# A nanobody against an Aphanomyces protein-disulfide reductase

The starting design is a nanobody of 124 residues that lays its CDR3 across a protein-disulfide reductase from Aphanomyces, with support from CDR2 and the framework.

Target sequence: MWTELFGDQLLVHSTKQSSTVPTSTVLEGKVIVGLYFSAHWCTPCREFTPVLAAMYAKVVALHPEFEIVYISSDQSPGQFDATFDSMPFPALPYVNRDIKAELVASFNVPWVPFLVFVDAVGNVIERDGRRLFVSAKSVDTVWDSLSNPAMM

Starting nanobody: EVQLVESGGGLVQPGGSLRLSCAASGRTDGTIEMGWYRQAPGKGRELVAGIRVSDGRTGYADSVKGRFTISRDNAKNTLYLQMNSLRPEDTAVYYCAFVILDDTGELTRVTYYWGQGTLVTVSS

The two are predicted to dock like this:
């Protein structure tokens, strides 16, 4: 299921020269995955990413079935590298521009920053993840919203 | 800083056994996953076996199920891979990895830390 969305490999932060790991390995056991569309050139993205990163750290520490994948709208590999360096989570490899285009189309991504959460079946859990993460007062608020979407 | 040192590789005949060890040193607070990976010549890295730290669940590649067992010793900060019934296709460099959430307040990052690898050769 996850390889249908992201292809065969994801980019991770790594101490090894090669930074890609199979998607099935990175997303093993994940049931809530956020697709974060962002870019270096985007001032609102540079303002939101630190907010997202801080809450991401708290959520992933308590809920190992949670992940975010960065989907770059950067215009060069160098811009991509700079943006990815500011983020804690894995990314779609920049070279996979065809997969990025398919994701933008499939989720009707209108602008950046854009954060959408999906479940392991492929259903959209939360389409306005940016608002959720900006407005949330705690890890519990974020997790409850994502894990029980019909009750919000 | 985290350093991982693998050991236990070597030459073994088909049907034999080896036990790999991965000693971790440095700051391992925030480890969320641990695992063994392997890379045969001309191939990409593949996950062999993993442990999720939060609940201790283990997972195995289909090619090694029933033959390999991952375990850890928290007191020694060491990850193990017991490899039984070895086959020629198990020949590879084996790497351990710790996936660590580094949250210092200034930089948040989930990083794969790798060891240098240990060679396992299964050959008659």
């Amino acid at each position: 299921m996850w390889t249908e969305l992201f292809g065969d490999q994801l980019l991770v932060h790594s101490t090894k020269q090669s930074s890609t790991v199979p998607t099935s390995t990175v997303l093993e056991g994940k049931v809530i995955v956020g697709l974060y569309f962002s870019a270096h050139w985007c001032t609102p993205c540079r303002e939101f990413t630190p907010v997202l990163a801080a809450m991401y750290a708290k959520v992933v520490a308590l809920h190992p079935e949670f992940e975010i994948v960065y989907i770059s709208s950067d215009q060069s590999p160098g811009q991509f590298d700079a943006t990815f360096d500011s983020m804690p989570f894995p990314a779609l490899p920049y070279v996979n521009r065809d997969i990025k285009a398919e994701l933008v189309a499939s989720f009707n991504v209108p602008w950046v920053p854009f954060l959408v959460f999906v479940d392991a079946v492929g259903n959209v859990i939360e389409r306005d993840g940016r608002r959720l993460f900006v407005s949330a007062k705690s890890v519990d608020t974020v997790w409850d919203s994502l894990s029980n979407p019909a009750m919000m | 800083e985290v350093q991982l040192v693998e050991s236990g590789g070597g030459l073994v005949q088909p049907g034999g056994s080896l036990r790999l060890s991965c000693a971790a040193s440095g700051r391992t607070d925030g480890t969320i996953e641990m695992g063994w990976y392997r890379q045969a010549p001309g191939k990409g890295r593949e996950l062999v076996a993993g442990i999720r730290v939060s609940d201790g669940r283990t997972g195995y590649a289909d090619s090694v199920k029933g033959r390999f067992t991952i375990s850890r010793d928290n007191a020694k900060n060491t990850l193990y891979l017991q490899m039984n019934s070895l086959r020629p296709e198990d020949t590879a460099v084996y790497y351990c990895a710790f996936v660590i959430l580094d949250d210092t307040g200034e930089l948040t990052r989930v990083t794969y830390y790798w060891g240098q690898g240990t060679l396992v050769t299964v050959s008659s």

Numbering is sequential along each chain and follows no antibody scheme. The structures and the direction of every change in binding are computed predictions, unconfirmed by measurement.

CDR3 is held by main-chain hydrogen bonds, from its Val110 to target Pro88 and from its Tyr112 to target His13 and Thr15. Earlier in the loop, Leu101 and Asp103 rest on Ala57 in a target helix. In the framework, Trp114 hydrogen-bonds to target Ser14 and Tyr37 lies against target Thr25. Each mutant is built on the best design so far, the incumbent, and compared with it.

## The CDR2 and CDR3 contacts

S54G+L107T changes CDR2 Ser54, which grazes target Pro64, and CDR3 Leu107, which grazes target Asp85. The mutant scores level with the incumbent and is not kept. Neither new residue holds a steady contact, though binder Arg109 gains a salt bridge to Asp85. The original side chains probably contribute little here.

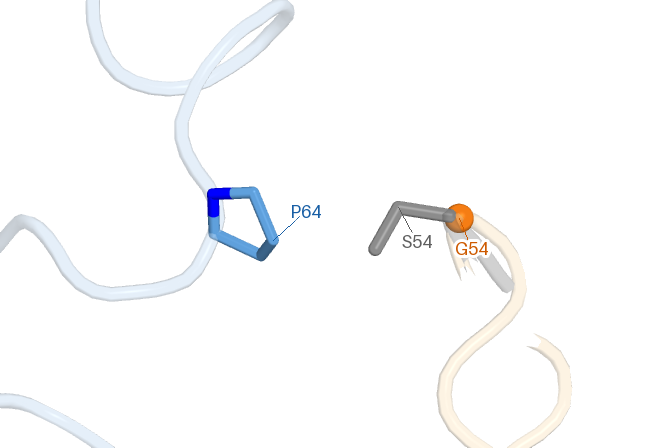
S54G beside target Pro64, with the old side chain in gray, the new in orange and target residues in blue. These views use one predicted model apiece and draw its polar contacts as dashes; a bond that most other predictions lack is treated as absent in the text.

R109K replaces a CDR3 arginine that lies against target His13 and Asp85 and hydrogen-bonds to the Asp85 backbone. It scores far below the incumbent, and the nanobody can no longer be placed with confidence. Lysine keeps the charge, so the site seems to need something more, perhaps the reach and flat hydrogen-bonding head of arginine.

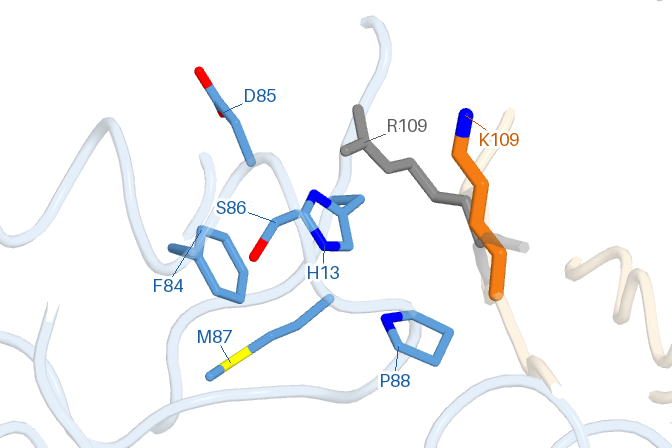
R109K overlaid on the earlier pose, near target His13, Asp85 and Pro88.

In CDR2, R52F puts an aromatic ring in place of the arginine resting on target Pro64. This mutant scores far below the incumbent, with no reliable binding geometry. Aromatic rings often stack well on proline, but this loop may be better served by a long, flexible chain with a polar tip.

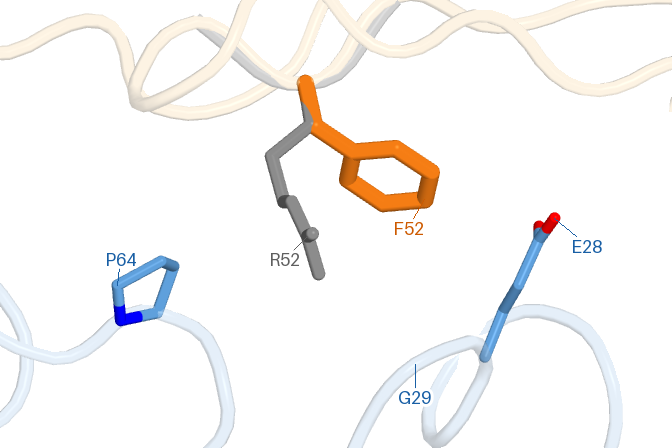
R52F overlaid on the earlier pose, near target Glu28, Gly29 and Pro64.

Y113D alters the CDR3 tyrosine that covers target Thr15. The result scores far below the incumbent, and its placement is uncertain. A short carboxylate offers little surface to the threonine and is costly to shield from water, which may explain the drop.

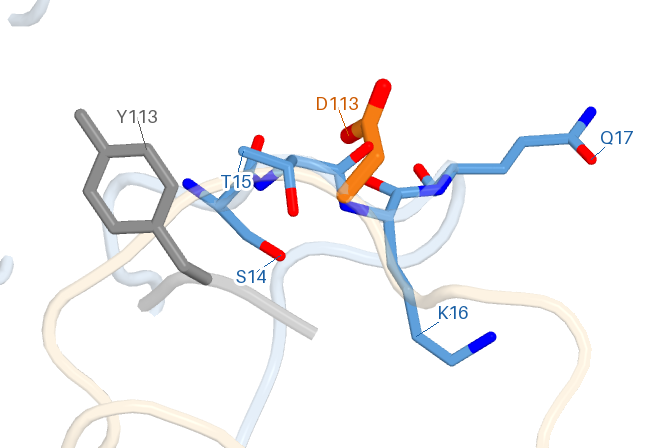
Y113D overlaid on the earlier pose, beside target Ser14, Thr15 and Lys16.

L101F+Y112D changes both sides of CDR3: Leu101 sits on target Ala57, while Tyr112 contacts target Val12 and pairs its backbone with His13 and Thr15. The pair scores below the incumbent and gives no dependable pose. Crowding at the helix or a charge beside the valine could be responsible, and this mutant cannot separate them.

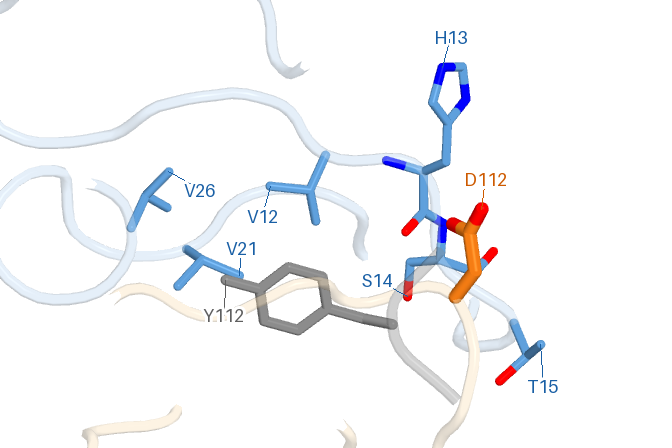
Y112D overlaid on the earlier pose, among target Val12, His13, Thr15 and Val26.

R109T puts a small, branched, polar residue where the arginine spans target His13 and Asp85. It scores far below the incumbent, leaving the complex poorly defined. Threonine can hydrogen-bond, but is probably too short to do so where arginine does.

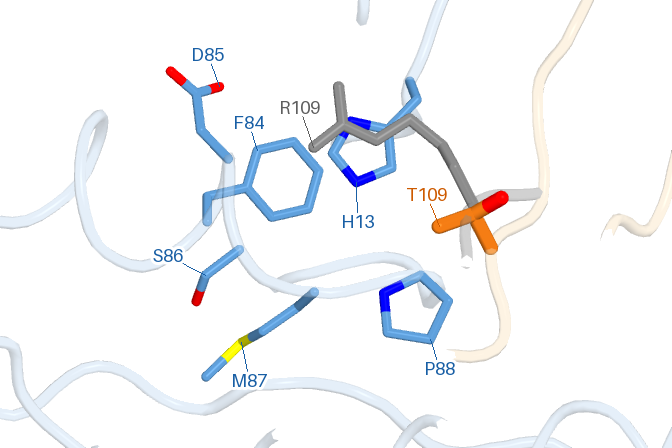
R109T overlaid on the earlier pose, near target His13, Asp85 and Ser86.

Y112I exchanges the ring on target Val12 for a branched aliphatic side chain. The mutant scores far below the incumbent, and no convincing pose emerges. Isoleucine is hydrophobic and can make the same main-chain bonds, so the tyrosine's size, flat shape or hydroxyl appears to matter.

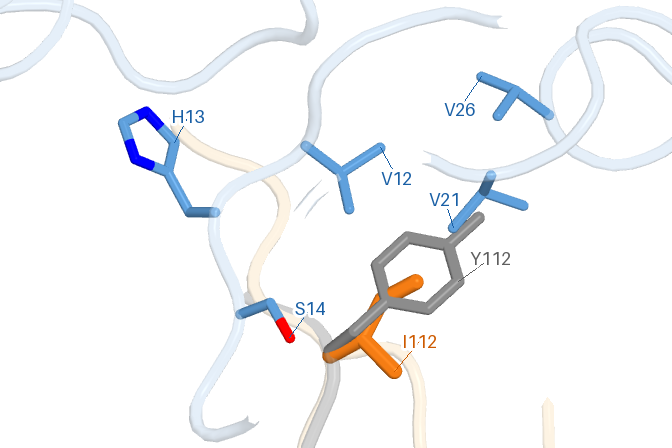
Y112I overlaid on the earlier pose, near target Val12, Val21 and Val26.

## CDR1, CDR3 and the target's helices

I32L swaps one isomer for another at a CDR1 position with no steady target contact. It scores far above the incumbent and takes its place. Leu32 now meets Val60 on the target helix. Leucine branches one carbon farther from the backbone, which plausibly brings its methyl groups to a nonpolar surface that isoleucine misses.

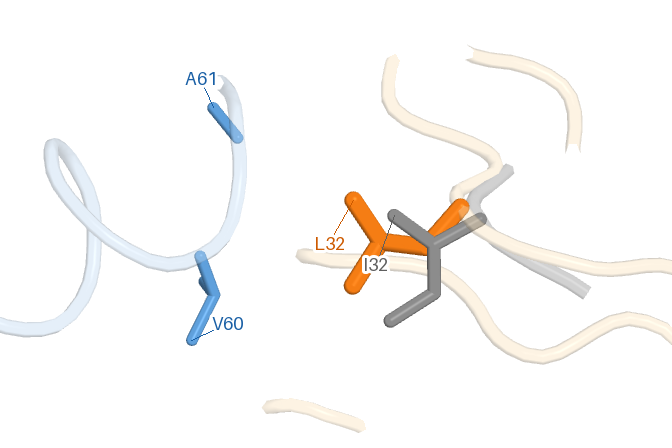
I32L beside target Val60 and Ala61.

On this Leu32 background, R109Y offers a tyrosine in place of the arginine against target His13 and Asp85. The mutant scores far below the incumbent and cannot be positioned reliably. Bulk and a polar tip are apparently insufficient. Together with lysine and threonine, this suggests a need for arginine's particular geometry.

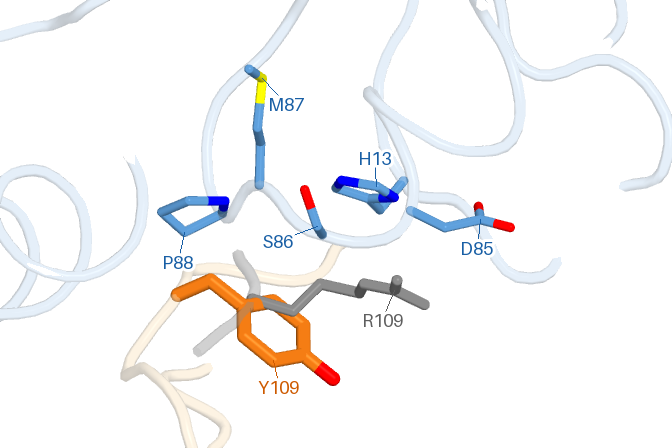
R109Y overlaid on the earlier pose, near target His13, Asp85 and Pro88.

L101I makes the reverse isomer swap at the CDR3 leucine on target Ala57. It scores below the incumbent. Ile101 still touches Ala57, so the contacts alone do not explain the loss. Branching next to the backbone may fit the helix less snugly or alter the loop.

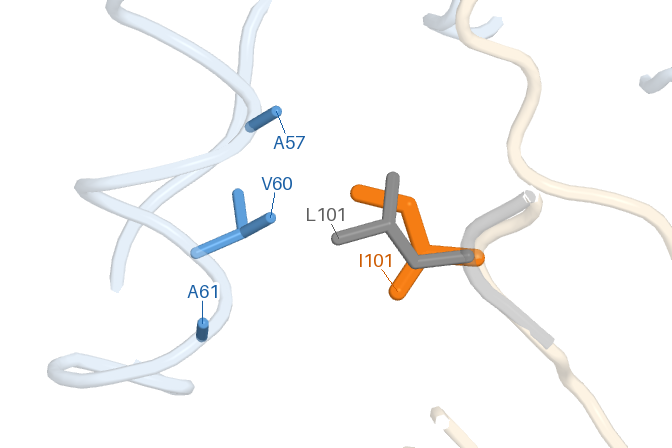
L101I against target Ala57, Val60 and Ala61.

L107T comes alone this time, at a leucine that rests on target Ser86 in the incumbent. The two score about the same, and Leu107 stays. Threonine makes no lasting contact, and the salt bridge from binder Arg109 to target Asp85 appears again. Either the changes offset each other or neither counts for much.

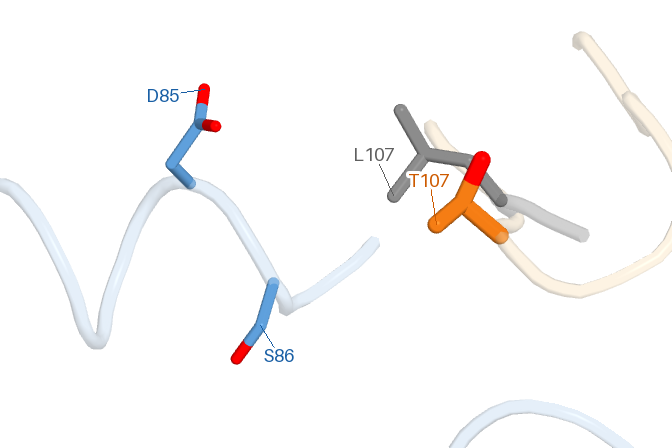
L107T near target Asp85 and Ser86.

L32V shortens the CDR1 side chain lying on target Val60. This scores far below the incumbent, with the binding geometry in doubt. Valine branches at its first side-chain carbon, as isoleucine does, and likely falls short of the helix.

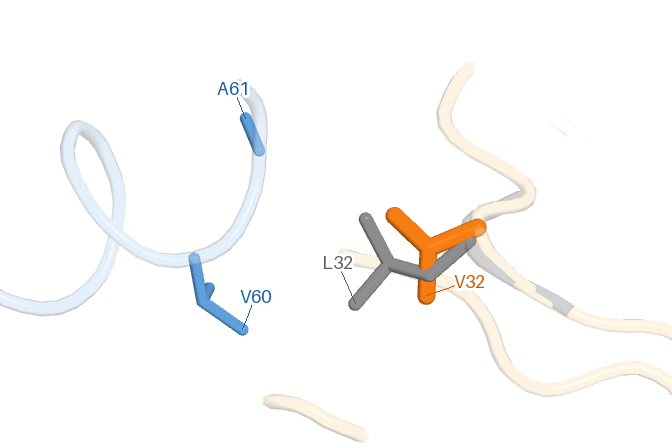
L32V beside target Val60 and Ala61.

## The helix face and the strand edge

L32R+Y112N replaces the leucine on target Val60 and the tyrosine that now touches target Val12 and Ser14 while pairing with His13 and Thr15. The double mutant scores far below the incumbent and lacks a trustworthy pose. Both mutations put strongly polar groups beside a valine, and either could account for the result.

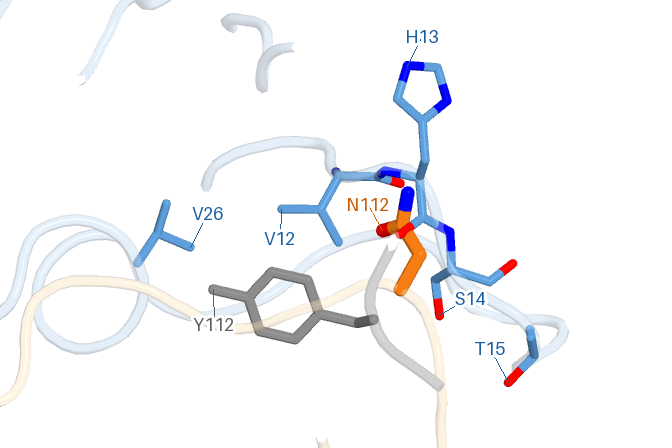
Y112N overlaid on the earlier pose, near target Val12, His13, Ser14 and Thr15.

L101N+T111I makes the residue on target Ala57 polar and the one against target His13 and Ser14 nonpolar. It scores far below the incumbent, and the nanobody's position is unresolved. An amide may suit the alanine surface poorly, or isoleucine may crowd the strand edge. The two effects cannot be told apart.

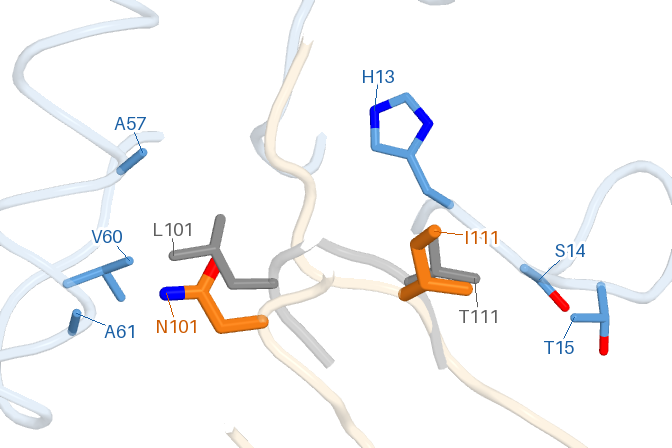
T111I and L101N, with target His13, Ser14 and Thr15 and the helix residues Ala57, Val60 and Ala61.

L101I+R109D again changes the leucine on target Ala57, along with the arginine on target His13 and Asp85. The pair scores far below the incumbent, without a credible pose. L101I alone costs less against this same incumbent, so the aspartate probably adds to the damage, removing the guanidinium and bringing a negative charge toward Asp85.

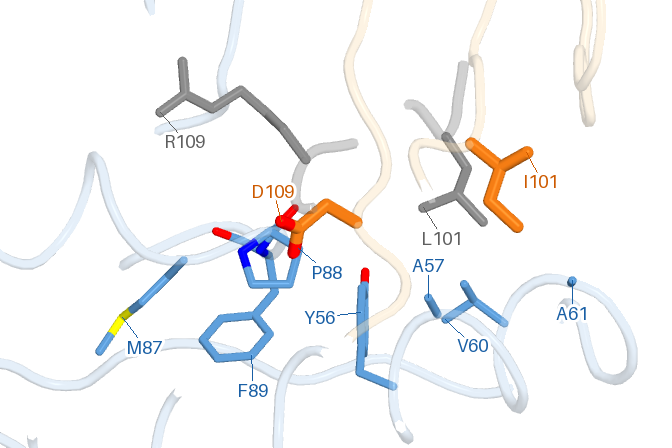
R109D and L101I overlaid on the earlier pose, with target Tyr56, Ala57, Val60 and Pro88.

## The surface from Pro64 to Pro88

S54I enlarges the CDR2 serine that only brushes target Pro64. The mutant scores above the incumbent and is carried forward. Ile54 lies against both Leu62 and Pro64, where the target helix gives way to a loop. Glycine here, paired with L107T, made no appreciable difference, consistent with serine doing little and a larger hydrophobic residue reaching unused surface.

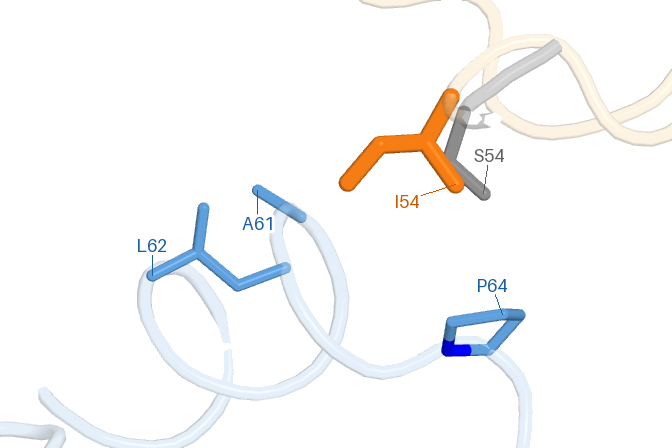
S54I beside target Ala61, Leu62 and Pro64.

With Leu32 and Ile54 in place, L101F on its own enlarges the residue on target Ala57. It scores far below the incumbent, and the pose becomes uncertain. Since isoleucine also loses ground, the likely requirement is leucine's shape, with a rigid ring being hard to fit against the helix.

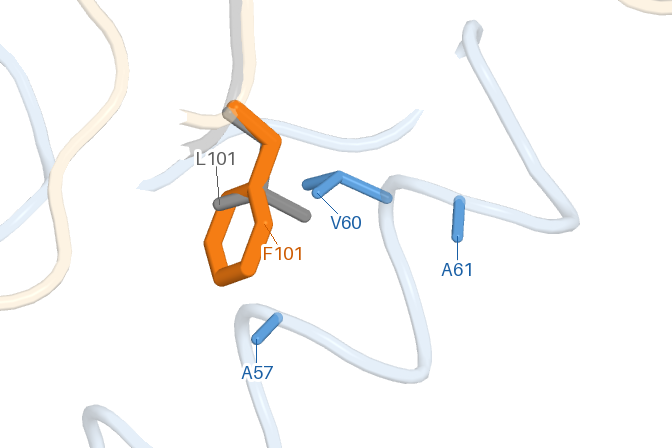
L101F against target Ala57, Val60 and Ala61.

E33L+T108I replaces CDR1 Glu33, which forms a salt bridge with target Lys30 in the incumbent, and CDR3 Thr108, which touches target Pro88. The mutant scores above the incumbent and succeeds it. Leu33 has no steady target contact, whereas Ile108 keeps Pro88 and adds Ala53, Ala54 and Ala57. That wider nonpolar contact is a plausible source of the gain, but neither mutation is tested alone. The salt bridge is dispensable at least in this combination.

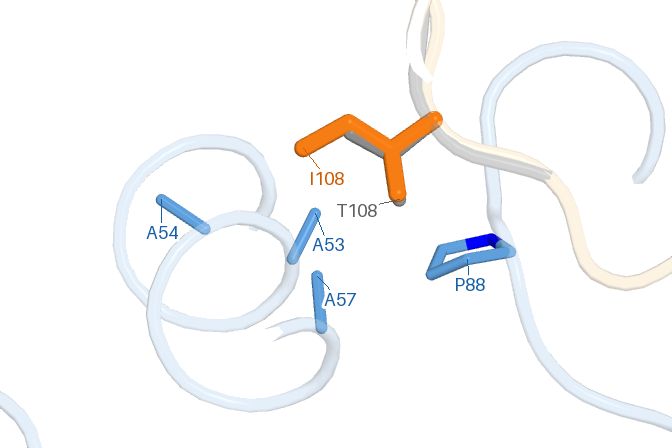
T108I among target Ala53, Ala54, Ala57 and Pro88.

## The resulting complex

The best design overall carries I32L+E33L+S54I+T108I. It scores far above the starting nanobody, and its interface is predicted with confidence.

Final nanobody: EVQLVESGGGLVQPGGSLRLSCAASGRTDGTLLMGWYRQAPGKGRELVAGIRVIDGRTGYADSVKGRFTISRDNAKNTLYLQMNSLRPEDTAVYYCAFVILDDTGELIRVTYYWGQGTLVTVSS

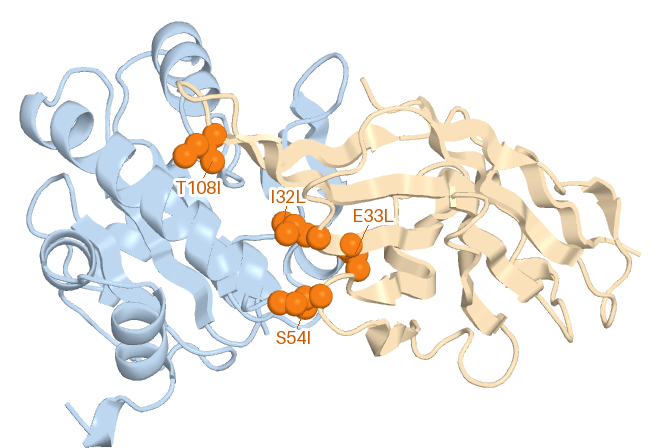
The whole final complex, with the target in pale blue, the nanobody in pale orange and the side chains that differ from the start as orange spheres.

## What this target wants

The predictions favor keeping the CDR3 segment from Arg109 to Tyr113 intact. Binder position 109 wants arginine against target His13 and Asp85, and even lysine is a poor substitute. Tyrosine is favored at 112, over target Val12, and at 113, over Thr15. The main-chain bonds of binder Val110 and Tyr112 persist in the final model, as do the framework contacts of Tyr37 and Trp114, though Val110 and those framework residues are never varied. In CDR2, arginine is preferred to phenylalanine at 52.

The predicted gains accompany new aliphatic contacts along the target surface from Ala53 to Pro64. The favored binder residues are leucine at 32 for Val60 and isoleucine at 54 for Leu62 and Pro64. Isoleucine at 108 covers the alanines and Pro88, with support only in combination with Leu33. Leucine remains the choice at 101, on Ala57, while 107 accepts leucine or threonine.

Hydrophobicity alone does not ensure better predicted binding, because length and branching matter at each site. The models argue against valine or isoleucine at 32, isoleucine or phenylalanine at 101, and trading either CDR3 tyrosine at 112 or 113 for a smaller side chain.